Designing an antibody Fv against a Thermaceae glutaredoxin

One leucine stands out on this Thermaceae glutaredoxin. It lies in a loop, offering a greasy side chain for packing and a backbone for hydrogen bonds, and both chains of the starting antibody meet it. All structures and binding effects described here come from computation, and none has been measured.

Target sequence: MIRVYGLTGCGPCEVVKLFLKQKNLPFEFLDVQESPEARQKVLEMVGTLTAGVVLEVNGEPIALSGVSIPKLEAWYQEYLRRWRT

Starting Fv: VH: QVQLVQSGGGVVQPRRSLRLSCAASGFTFSKYVMHWVRQAPGKGLEWVAVIRRKGSKKYYADSVKGRFTVSRDNSKNTLYLQMNSLRAEDTSVYYCARDNFDTDEFGFTYIGLDTWGQGTLVTVSS VL: QPVLTQPPSASGSPGQRVTISCSGSSSNIGSNEVNWYQQLPGTAPKLLIYSNNQRPSGVPDRFSGSKSGTSASLAISGLQSEDEAVYYCAAEDSSRSNEWVFGGGTKLTVL

Predicted complex (target, then binder):
């Protein structure tokens, strides 16, 4: 399961969600403003609530400092290598 | 201009009830988490309660759990604190505060309690 | 009892530098970011520093913050008479469902 940690209405967060939808990858979006649990998870994984969007796969986080299509494509190739069966 | 204007305080006897109001203007109220923070006379700040944007998720300090209820009416841009079973130790200035996450092209920045109301005094005395 | 520990008072002369300490635990300052608030007499608190060391618009750069381990510090350089106020440190606390916890406040006197 892919989890996306961010804020509802955040531009970079929407780009990540759109990218994942275009790749036909199911994901759960977790709003760090609305969920204390999601907020705590970001602090544990990244150490700060001043962050790029955080992608987590099977407990392994990747924080994106700024969002770009090249960064998302690189993440996607690593995702395929590690998690695709 | 981002503004929080409070009302509803006063002097009440122990075990009575009071409802505080906090009216918001200058921002889209429904997009922000809201808090109540209190300050006893001559003392420091004590967090009281938080309510999430839609109003269904609420959390309280142990000292007020079961007695206080935070609520919001997003159509009226107003935050409320219902205070029941009041005790002498509830005597404080009560502040409402906006919880702010900022966003940009890099992601998000948590600012925290960035805008506070002017405060409302509640005195609980017999 | 305040959750975060601050000295109850501090003082300095105009133009000097003053620091105000704030001590917490692994569940608050150790794992969360620190804010500082200025409270002038008879007024609501005002955000002075967020995210450990960031200043909101309108706060002069003579105010600065830092964090190390479970402790934080506010520094005020070029001290001015209008800086006379009570200063609070604050952080979320992960052991308390991310509620905000505050220091007891430090009353700064400008001599």
């Amino acid at each position: 399961m892919i989890r996306v940690y961010g804020l509802t209405g955040c531009g970079p967060c929407e780009v990540v969600k759109l990218f994942l939808k275009q790749k036909n990858l199911p994901f759960e979006f977790l709003d760090v403003q609305e969920s204390p649990e999601a907020r705590q998870k970001v602090l544990e994984m990244v150490g700060t609530l001043t962050a790029g969007v955080v992608l987590e796969v099977n407990g392994e986080p990747i924080a994106l400092s700024g969002v770009s299509i090249p960064k998302l494509e690189a993440w996607y190739q690593e995702y395929l290598r590690r998690w695709r069966t | 201009q981002v503004q929080l204007v409070q009302s509803g305080g006063g002097v009440v006897q122990p075990r009575r009830s009071l409802r505080l109001s906090c009216a918001a203007s200058g921002f889209t109220f429904s997009k922000y988490v809201m808090h109540w923070v209190r300050q006893a006379p001559g003392k420091g700040l004590e967090w009281v309660a938080v309510i999430r944007r839609k109003g269904s998720k609420k959390y309280y300090a142990d000292s007020v759990k079961g007695r206080f209820t935070v609520s919001r009416d997003n159509s009226k841009n107003t935050l409320y604190l219902q205070m029941n079973s009041l005790r002498a130790e509830d005597t404080s200035v009560y502040y409402c505060a906006r919880d702010n996450f900022d966003t940009d092209e890099f992601g998000f920045t948590y600012i925290g309690l960035d805008t506070w109301g002017q405060g409302t005094l509640v005195t609980v005395s017999s | 009892q305040p959750v975060l520990t601050q000295p109850p008072s501090a003082s300095g002369s105009p133009g000097q530098r003053v620091t105000i300490s704030c001590s917490g635990s692994s569940s608050n300052i150790g794992s969360n970011e620190v804010n500082w608030y200025q409270q002038l007499p008879g007024t609501a608190p005002k955000l002075l520093i967020y995210s450990n060391n960031q200043r909101p618009s309108g706060v002069p750069d003579r105010f600065s913050g830092s964090k190390s381990g479970t402790s934080a510090s506010l520094a005020i350089s070029g001290l001015q008479s209008e800086d006379e106020a009570v200063y609070y440190c604050a952080a979320e606390d992960s052991s308390r469902s991310n509620e905000w916890v505050f220091g007891g406040g430090t009353k700064l006197t400008v001599l």

Binder residues are marked HC (heavy chain) or LC (light chain) and numbered sequentially along each chain; unmarked residues are the target's. The leucine is L49. Together with L7 and V32, it meets the aromatic side chains of CDR-H3, while polar binder residues address Q33, E34, R39 and T48. Each trial modifies the best design so far and is judged against it.

Trial 1 makes HC R53→W + LC E33→D. The CDR-H2 arginine forms salt bridges with D31 and E34 and a hydrogen bond to Q33, while the CDR-L1 glutamate hydrogen-bonds to T48 and the L49 backbone. The result is a large predicted loss, with no reliable bound structure. Tryptophan cannot pair with the acidic residues, and aspartate has a shorter reach, but this trial cannot separate the two effects.

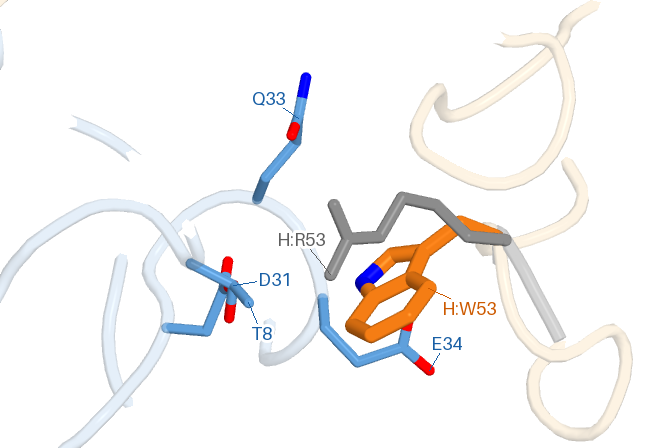
HC R53→W is shown near T8, D31, Q33 and E34, with the old side chain gray, the new one orange and target residues blue. Dashes in these pictures mark polar contacts in a single prediction; a bond that most other predictions lack is treated as absent in the text.

Trial 2 combines HC T109→P + LC E33→Q, changing a CDR-H3 threonine that rests on T50 and the glutamate beside T48. Predicted affinity falls sharply, and the model cannot place the antibody with confidence. Proline may distort the loop, or the charge that glutamine lacks may matter.

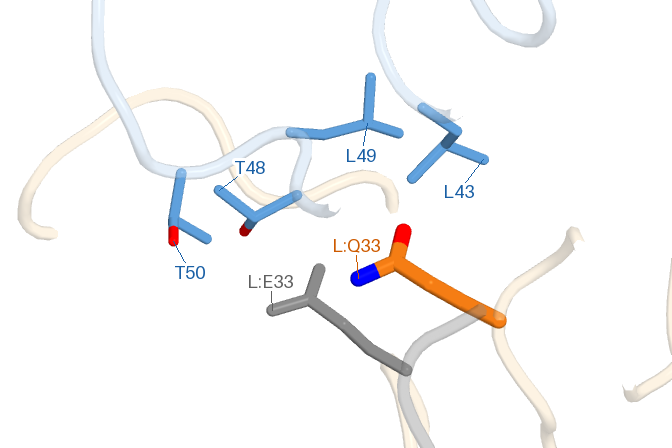
LC E33→Q is shown with L43, T48, L49 and T50.

Trial 3 applies HC F101→V + HC F108→L + HC Y110→L. All three CDR-H3 rings touch L49. HC F101 and HC F108 also cover L7 and V32, and HC Y110 hydrogen-bonds to R39. By the model, this variant is far less likely to bind, and no dependable complex emerges. The replacements are hydrophobic but smaller, so they probably leave too much of the surface uncovered.

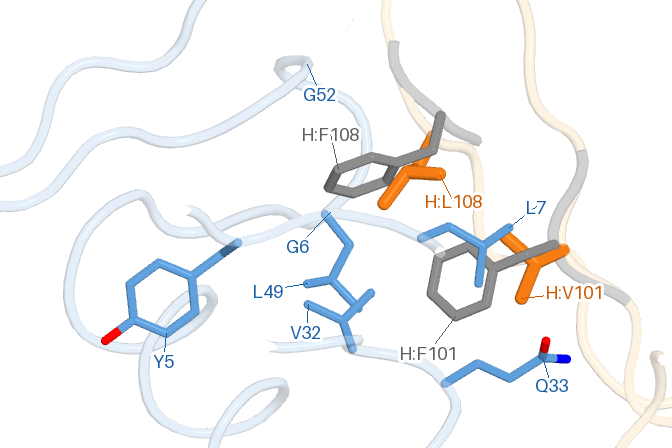
HC F108→L and HC F101→V are shown among G6, L7, V32, Q33 and L49.

Trial 4 introduces HC V33→P + LC N98→R. The CDR-H1 valine lies against Q33, and the CDR-L3 asparagine only grazes P36, R39 and Q40. The pair is predicted to be helpful and is carried forward. Proline keeps the Q33 contact, arginine packs on P36 and R39 and hydrogen-bonds to Q40, and HC T103 now touches L7. The longer side chain's reach along the helix may outweigh its repulsion from R39, though proline could also contribute.

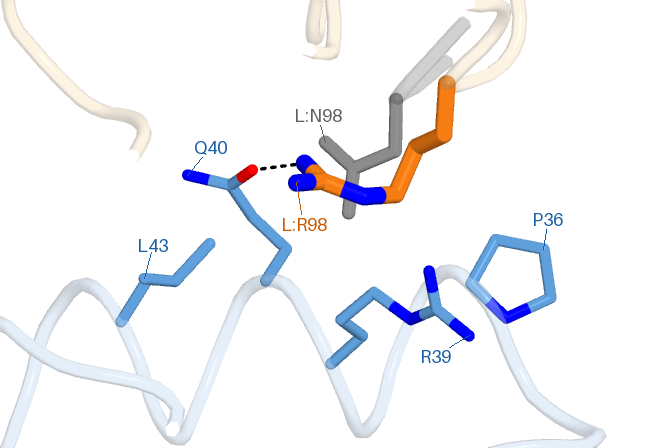
LC N98→R is shown beside P36, R39, Q40 and L43.

Trial 5 tests HC R53→N + HC F108→L. The arginine pairs with D31 and E34, and the phenylalanine nestles among G6, L7, V32, L49, A51 and G52. A large predicted loss follows, leaving the binding position uncertain. Losing a positive charge by the acidic residues and losing a broad ring in the hydrophobic patch are both plausible causes.

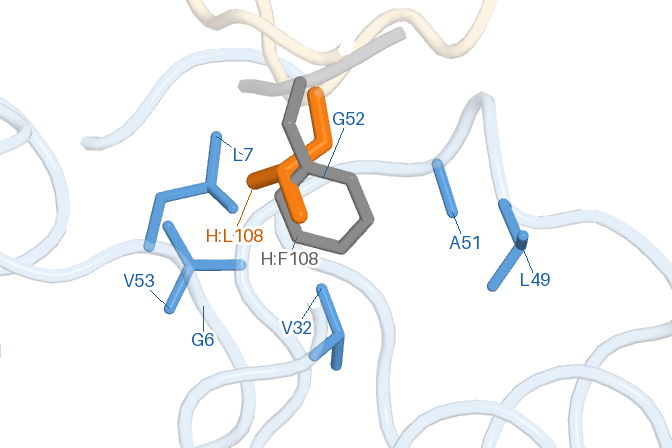
HC F108→L is shown with G6, L7, V32, L49, A51 and G52.

In trial 6, HC P33→N + HC F108→I replaces the proline against Q33 and the same phenylalanine, whose backbone hydrogen-bonds to A51. Predicted affinity falls. Asparagine hardly reaches Q33. Isoleucine touches G6, L7 and C10 but gives up V32, L49 and the A51 bond, and HC Y110 trades its backbone bond with L49 for one to T50. A branched side chain seems to seat the loop differently from a flat ring.

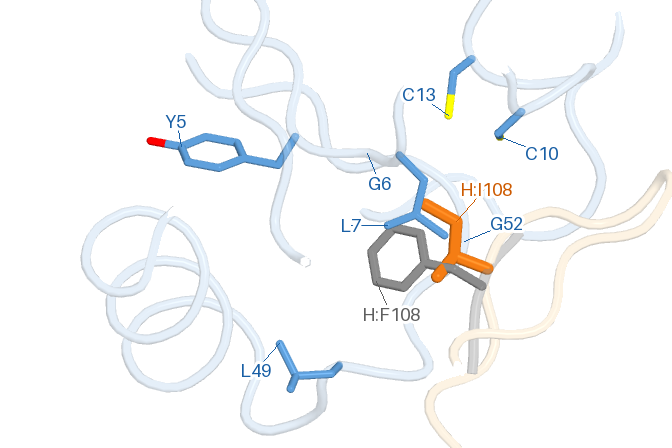
HC F108→I is shown near G6, L7, C10, L49 and G52.

Trial 7 brings together HC Y32→K + HC T109→D + LC E33→T. The CDR-H1 tyrosine brushes Q33, the threonine contacts T50, and the glutamate bonds to T48 and L49. These edits are predicted to be very harmful, and they yield no trustworthy complex. Aspartate may bury a charge against T50, and threonine at LC 33 may be too short to keep the hydrogen bonds.

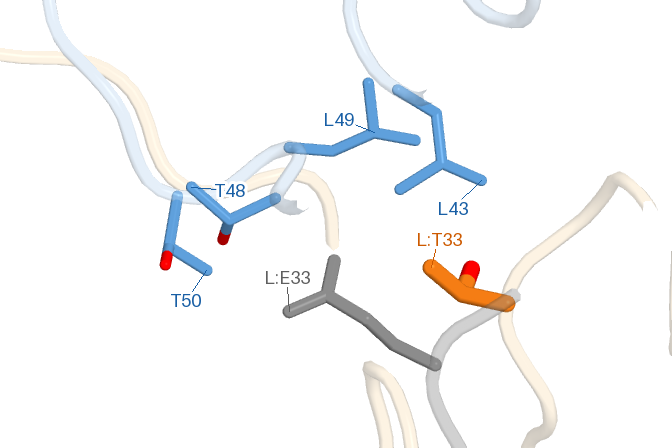
LC E33→T is shown alongside L43, T48, L49 and T50.

Trial 8 makes HC Y110→M + LC R98→K. The tyrosine packs on L49 and hydrogen-bonds to R39, while the arginine contacts P36, R39 and Q40. The design becomes much less likely to bind, by the model, which finds no convincing placement for it. Methionine lacks the ring and hydroxyl, and lysine keeps the charge without arginine's flat, hydrogen-bonding tip. Either difference could be responsible.

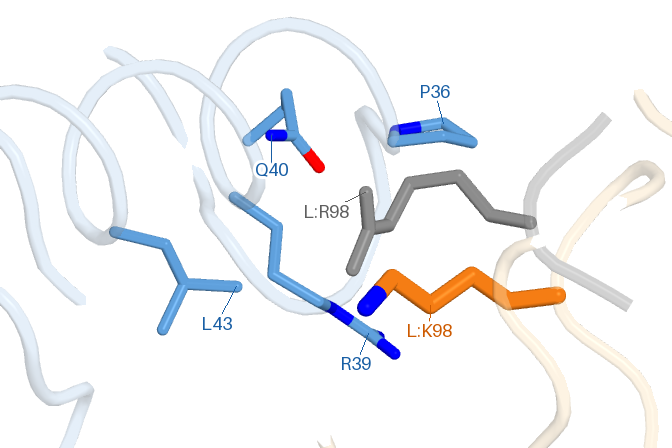
LC R98→K is shown next to P36, R39, Q40 and L43.

Trial 9 is HC F101→H + HC F106→L. The first ring touches L7, V32, Q33, R39 and L49; the second lies on G66, with a backbone hydrogen bond to it. The outcome is a predicted loss. Histidine gains a hydrogen bond to Q33 but leaves V32, R39 and L49, and leucine keeps only the backbone bond. Nearby, HC R53 loses its Q33 bond and HC F108 slips off L49. The new polar contact apparently does not repay the lost hydrophobic packing.

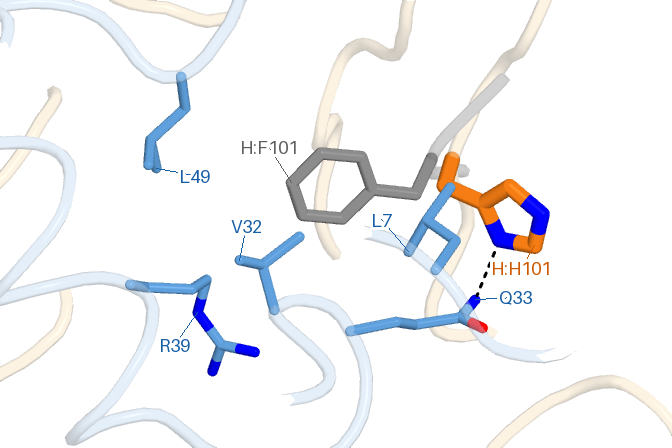
HC F101→H is shown with L7, V32, Q33, R39 and L49.

Trial 10 pairs HC F106→L + LC E33→T, again altering the ring on G66 and the glutamate at T48 and L49. Predicted affinity drops steeply, and no credible bound arrangement appears. The leucine allowed a complex in trial 9, whereas neither design with this threonine gives one, which casts more suspicion on the missing carboxylate.

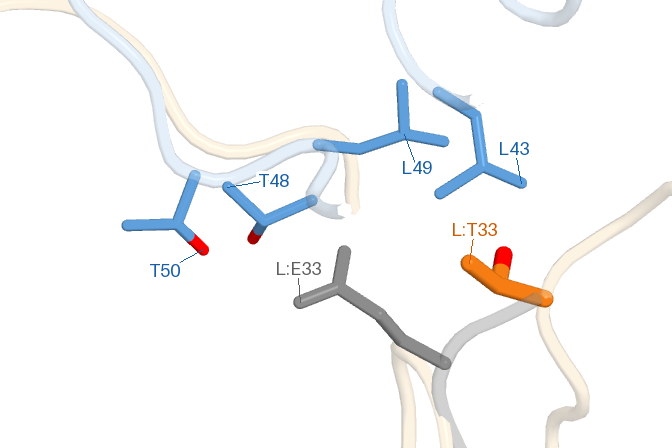
LC E33→T is shown facing L43, T48, L49 and T50.

Trial 11 enlarges two side chains with HC F101→W + HC T109→I, at the ring over L7, V32 and L49 and the threonine on T50. The combination is predicted to be harmful. Tryptophan keeps most of the old contacts and isoleucine still meets T50, but HC T103 leaves L7 and HC Y110 loses its backbone bond with L49. Extra bulk may push the loop out of position.

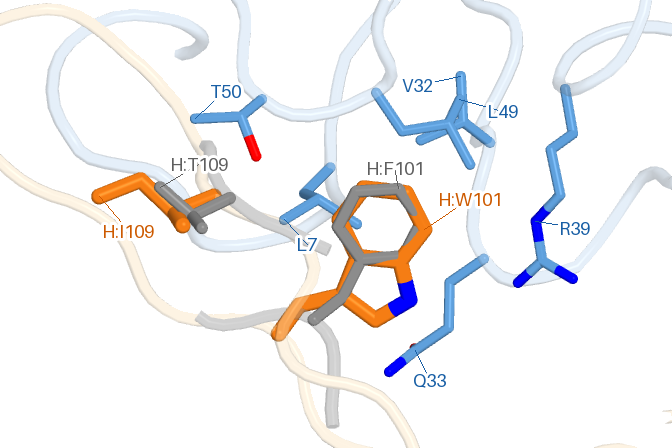
HC F101→W and HC T109→I are shown among L7, V32, Q33, L49 and T50.

Trial 12 applies HC R53→K + HC F106→S to the arginine at D31, Q33 and E34 and the phenylalanine on G66. This design is more likely to bind, by the model, and becomes the best design so far. Lysine hydrogen-bonds to Q33 and packs on E34, though without the salt bridges in this structure, while serine merely skims the surface around G66. The contacts do not explain the gain. Unlike tryptophan and asparagine, however, lysine keeps a positive charge near the acidic residues.

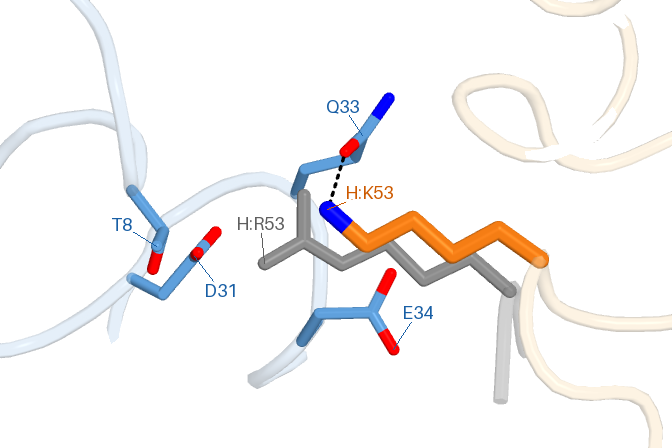
HC R53→K is shown near T8, D31, Q33 and E34.

Trial 13 combines HC D104→T + HC T109→V + LC E33→D. The CDR-H3 aspartate scarcely meets P12, the threonine sits on T50, and the glutamate bonds to T48 and L49. Predicted affinity rises, and all three edits are kept. Each new residue preserves the old contacts, and HC F108 now also reaches V42. Valine matches threonine's shape and aspartate retains the carboxylate, so a subtly closer fit may be the reason. Since LC D33 is tolerated here, the HC tryptophan becomes the likelier cause of the predicted loss in trial 1.

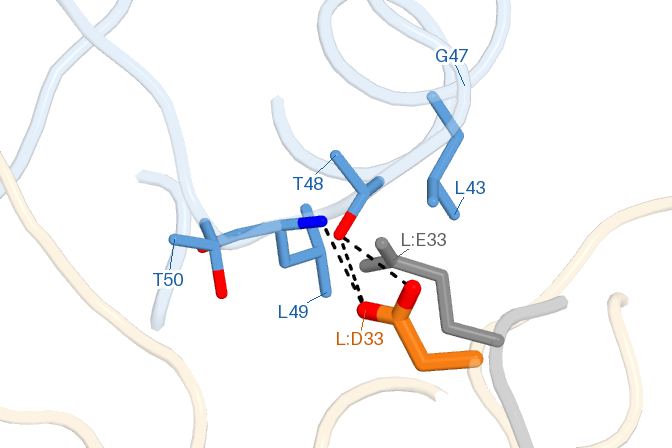
LC E33→D is shown with L43, G47, T48, L49 and T50.

Trial 14 makes HC F108→I + LC R98→I. The ring now spans the patch from G6 and L7 to V42 and L49, and the arginine lies against R39. The predicted loss is large. HC I108 packs only on G6 and L7, its backbone bond moving from A51 to G52, and LC I98 makes no lasting contact. Both replacements seem too short for their sites.

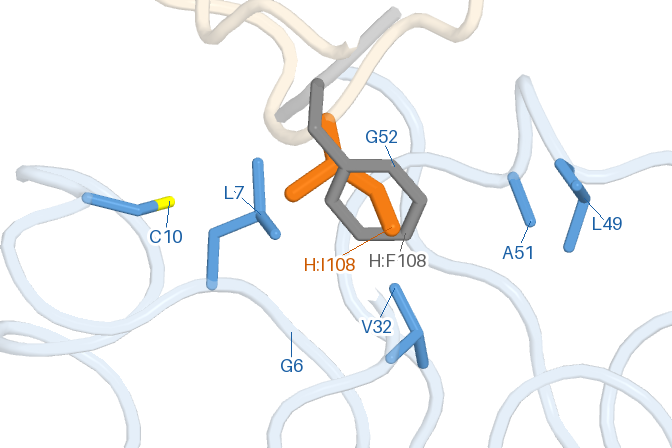
HC F108→I is shown among G6, L7, C10, V32, L49 and G52.

Trial 15 introduces HC R52→Q + HC G107→L. This CDR-H2 arginine sits near the like charge of R39, and the glycine lightly touches C10, P12, A51 and G52. Predicted affinity falls a long way. Glutamine bonds to the E34 backbone and leucine reaches S65, but HC F108 shifts from V32 and V42 toward C10 and V53. HC K53 also loses a salt bridge it has by now formed with E34. A side chain in place of glycine may displace the neighbouring ring.

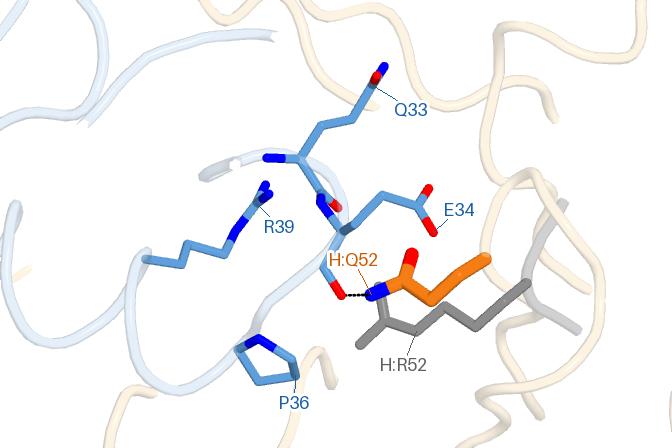
HC R52→Q is shown beside Q33, E34, P36 and R39.

Trial 16 tests HC R52→N + HC T103→A + LC E92→D. The arginine is close to R39, the threonine packs on C10, and the CDR-L3 glutamate forms a salt bridge with R39. The variant is less likely to bind, by the model. Alanine still touches C10, aspartate keeps the salt bridge, and asparagine just brushes E34. These contacts offer no clear explanation, but removing the apparent repulsion at HC 52 has again brought no net predicted gain.

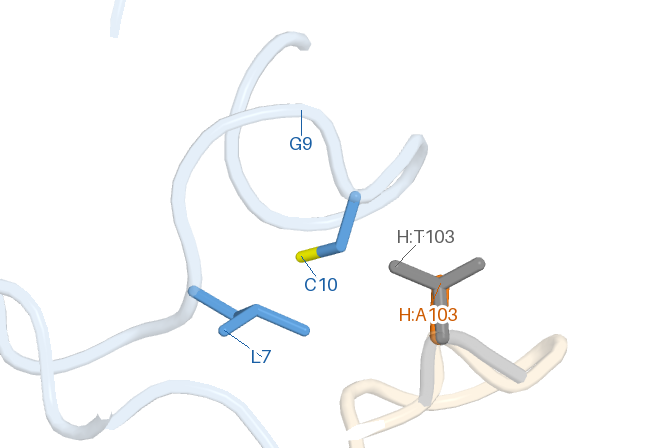
HC T103→A is shown with L7, G9 and C10.

The best design overall is that of trial 13, carrying HC V33→P + HC R53→K + HC D104→T + HC F106→S + HC T109→V + LC E33→D + LC N98→R. It shows a large predicted gain over the start, and its interface is modelled with confidence.

Final Fv: VH: QVQLVQSGGGVVQPRRSLRLSCAASGFTFSKYPMHWVRQAPGKGLEWVAVIRKKGSKKYYADSVKGRFTVSRDNSKNTLYLQMNSLRAEDTSVYYCARDNFDTTESGFVYIGLDTWGQGTLVTVSS VL: QPVLTQPPSASGSPGQRVTISCSGSSSNIGSNDVNWYQQLPGTAPKLLIYSNNQRPSGVPDRFSGSKSGTSASLAISGLQSEDEAVYYCAAEDSSRSREWVFGGGTKLTVL

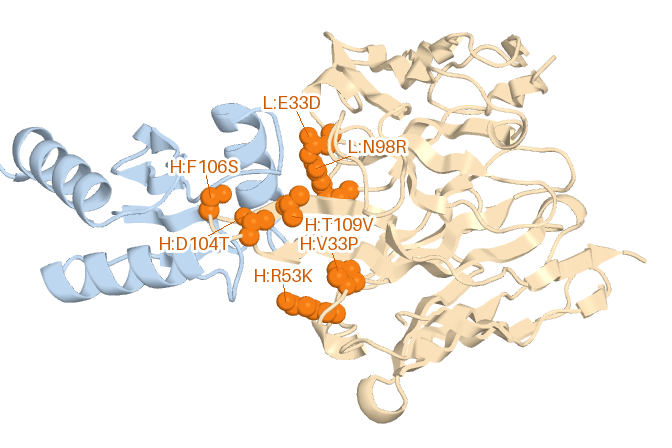
The whole final complex is shown with the target pale blue, the binder pale orange and the side chains that differ from the start as orange spheres.

For this target, the predictions favor an aromatic CDR-H3 core: phenylalanines at HC 101 and HC 108 over L7, V32 and L49, and tyrosine at HC 110 against L49, with backbone hydrogen bonds to A51 and L49. Around that core, they favor a positive side chain at HC 53 near E34, a carboxylate at LC 33 for T48 and the L49 backbone, and a small branched residue at HC 109 on T50. At the helix, the favored design pairs R39 with glutamate at LC 92 and lays arginine at LC 98 alongside it. The ring at HC 106 appears dispensable.

Because the edits came in groups, the lesson at any single position remains an inference. The predictions nonetheless argue against replacing the core rings with aliphatic side chains, adding bulk at HC 101, HC 107 or HC 109, neutralizing HC 53 or LC 33, and removing an arginine simply because it lies near R39.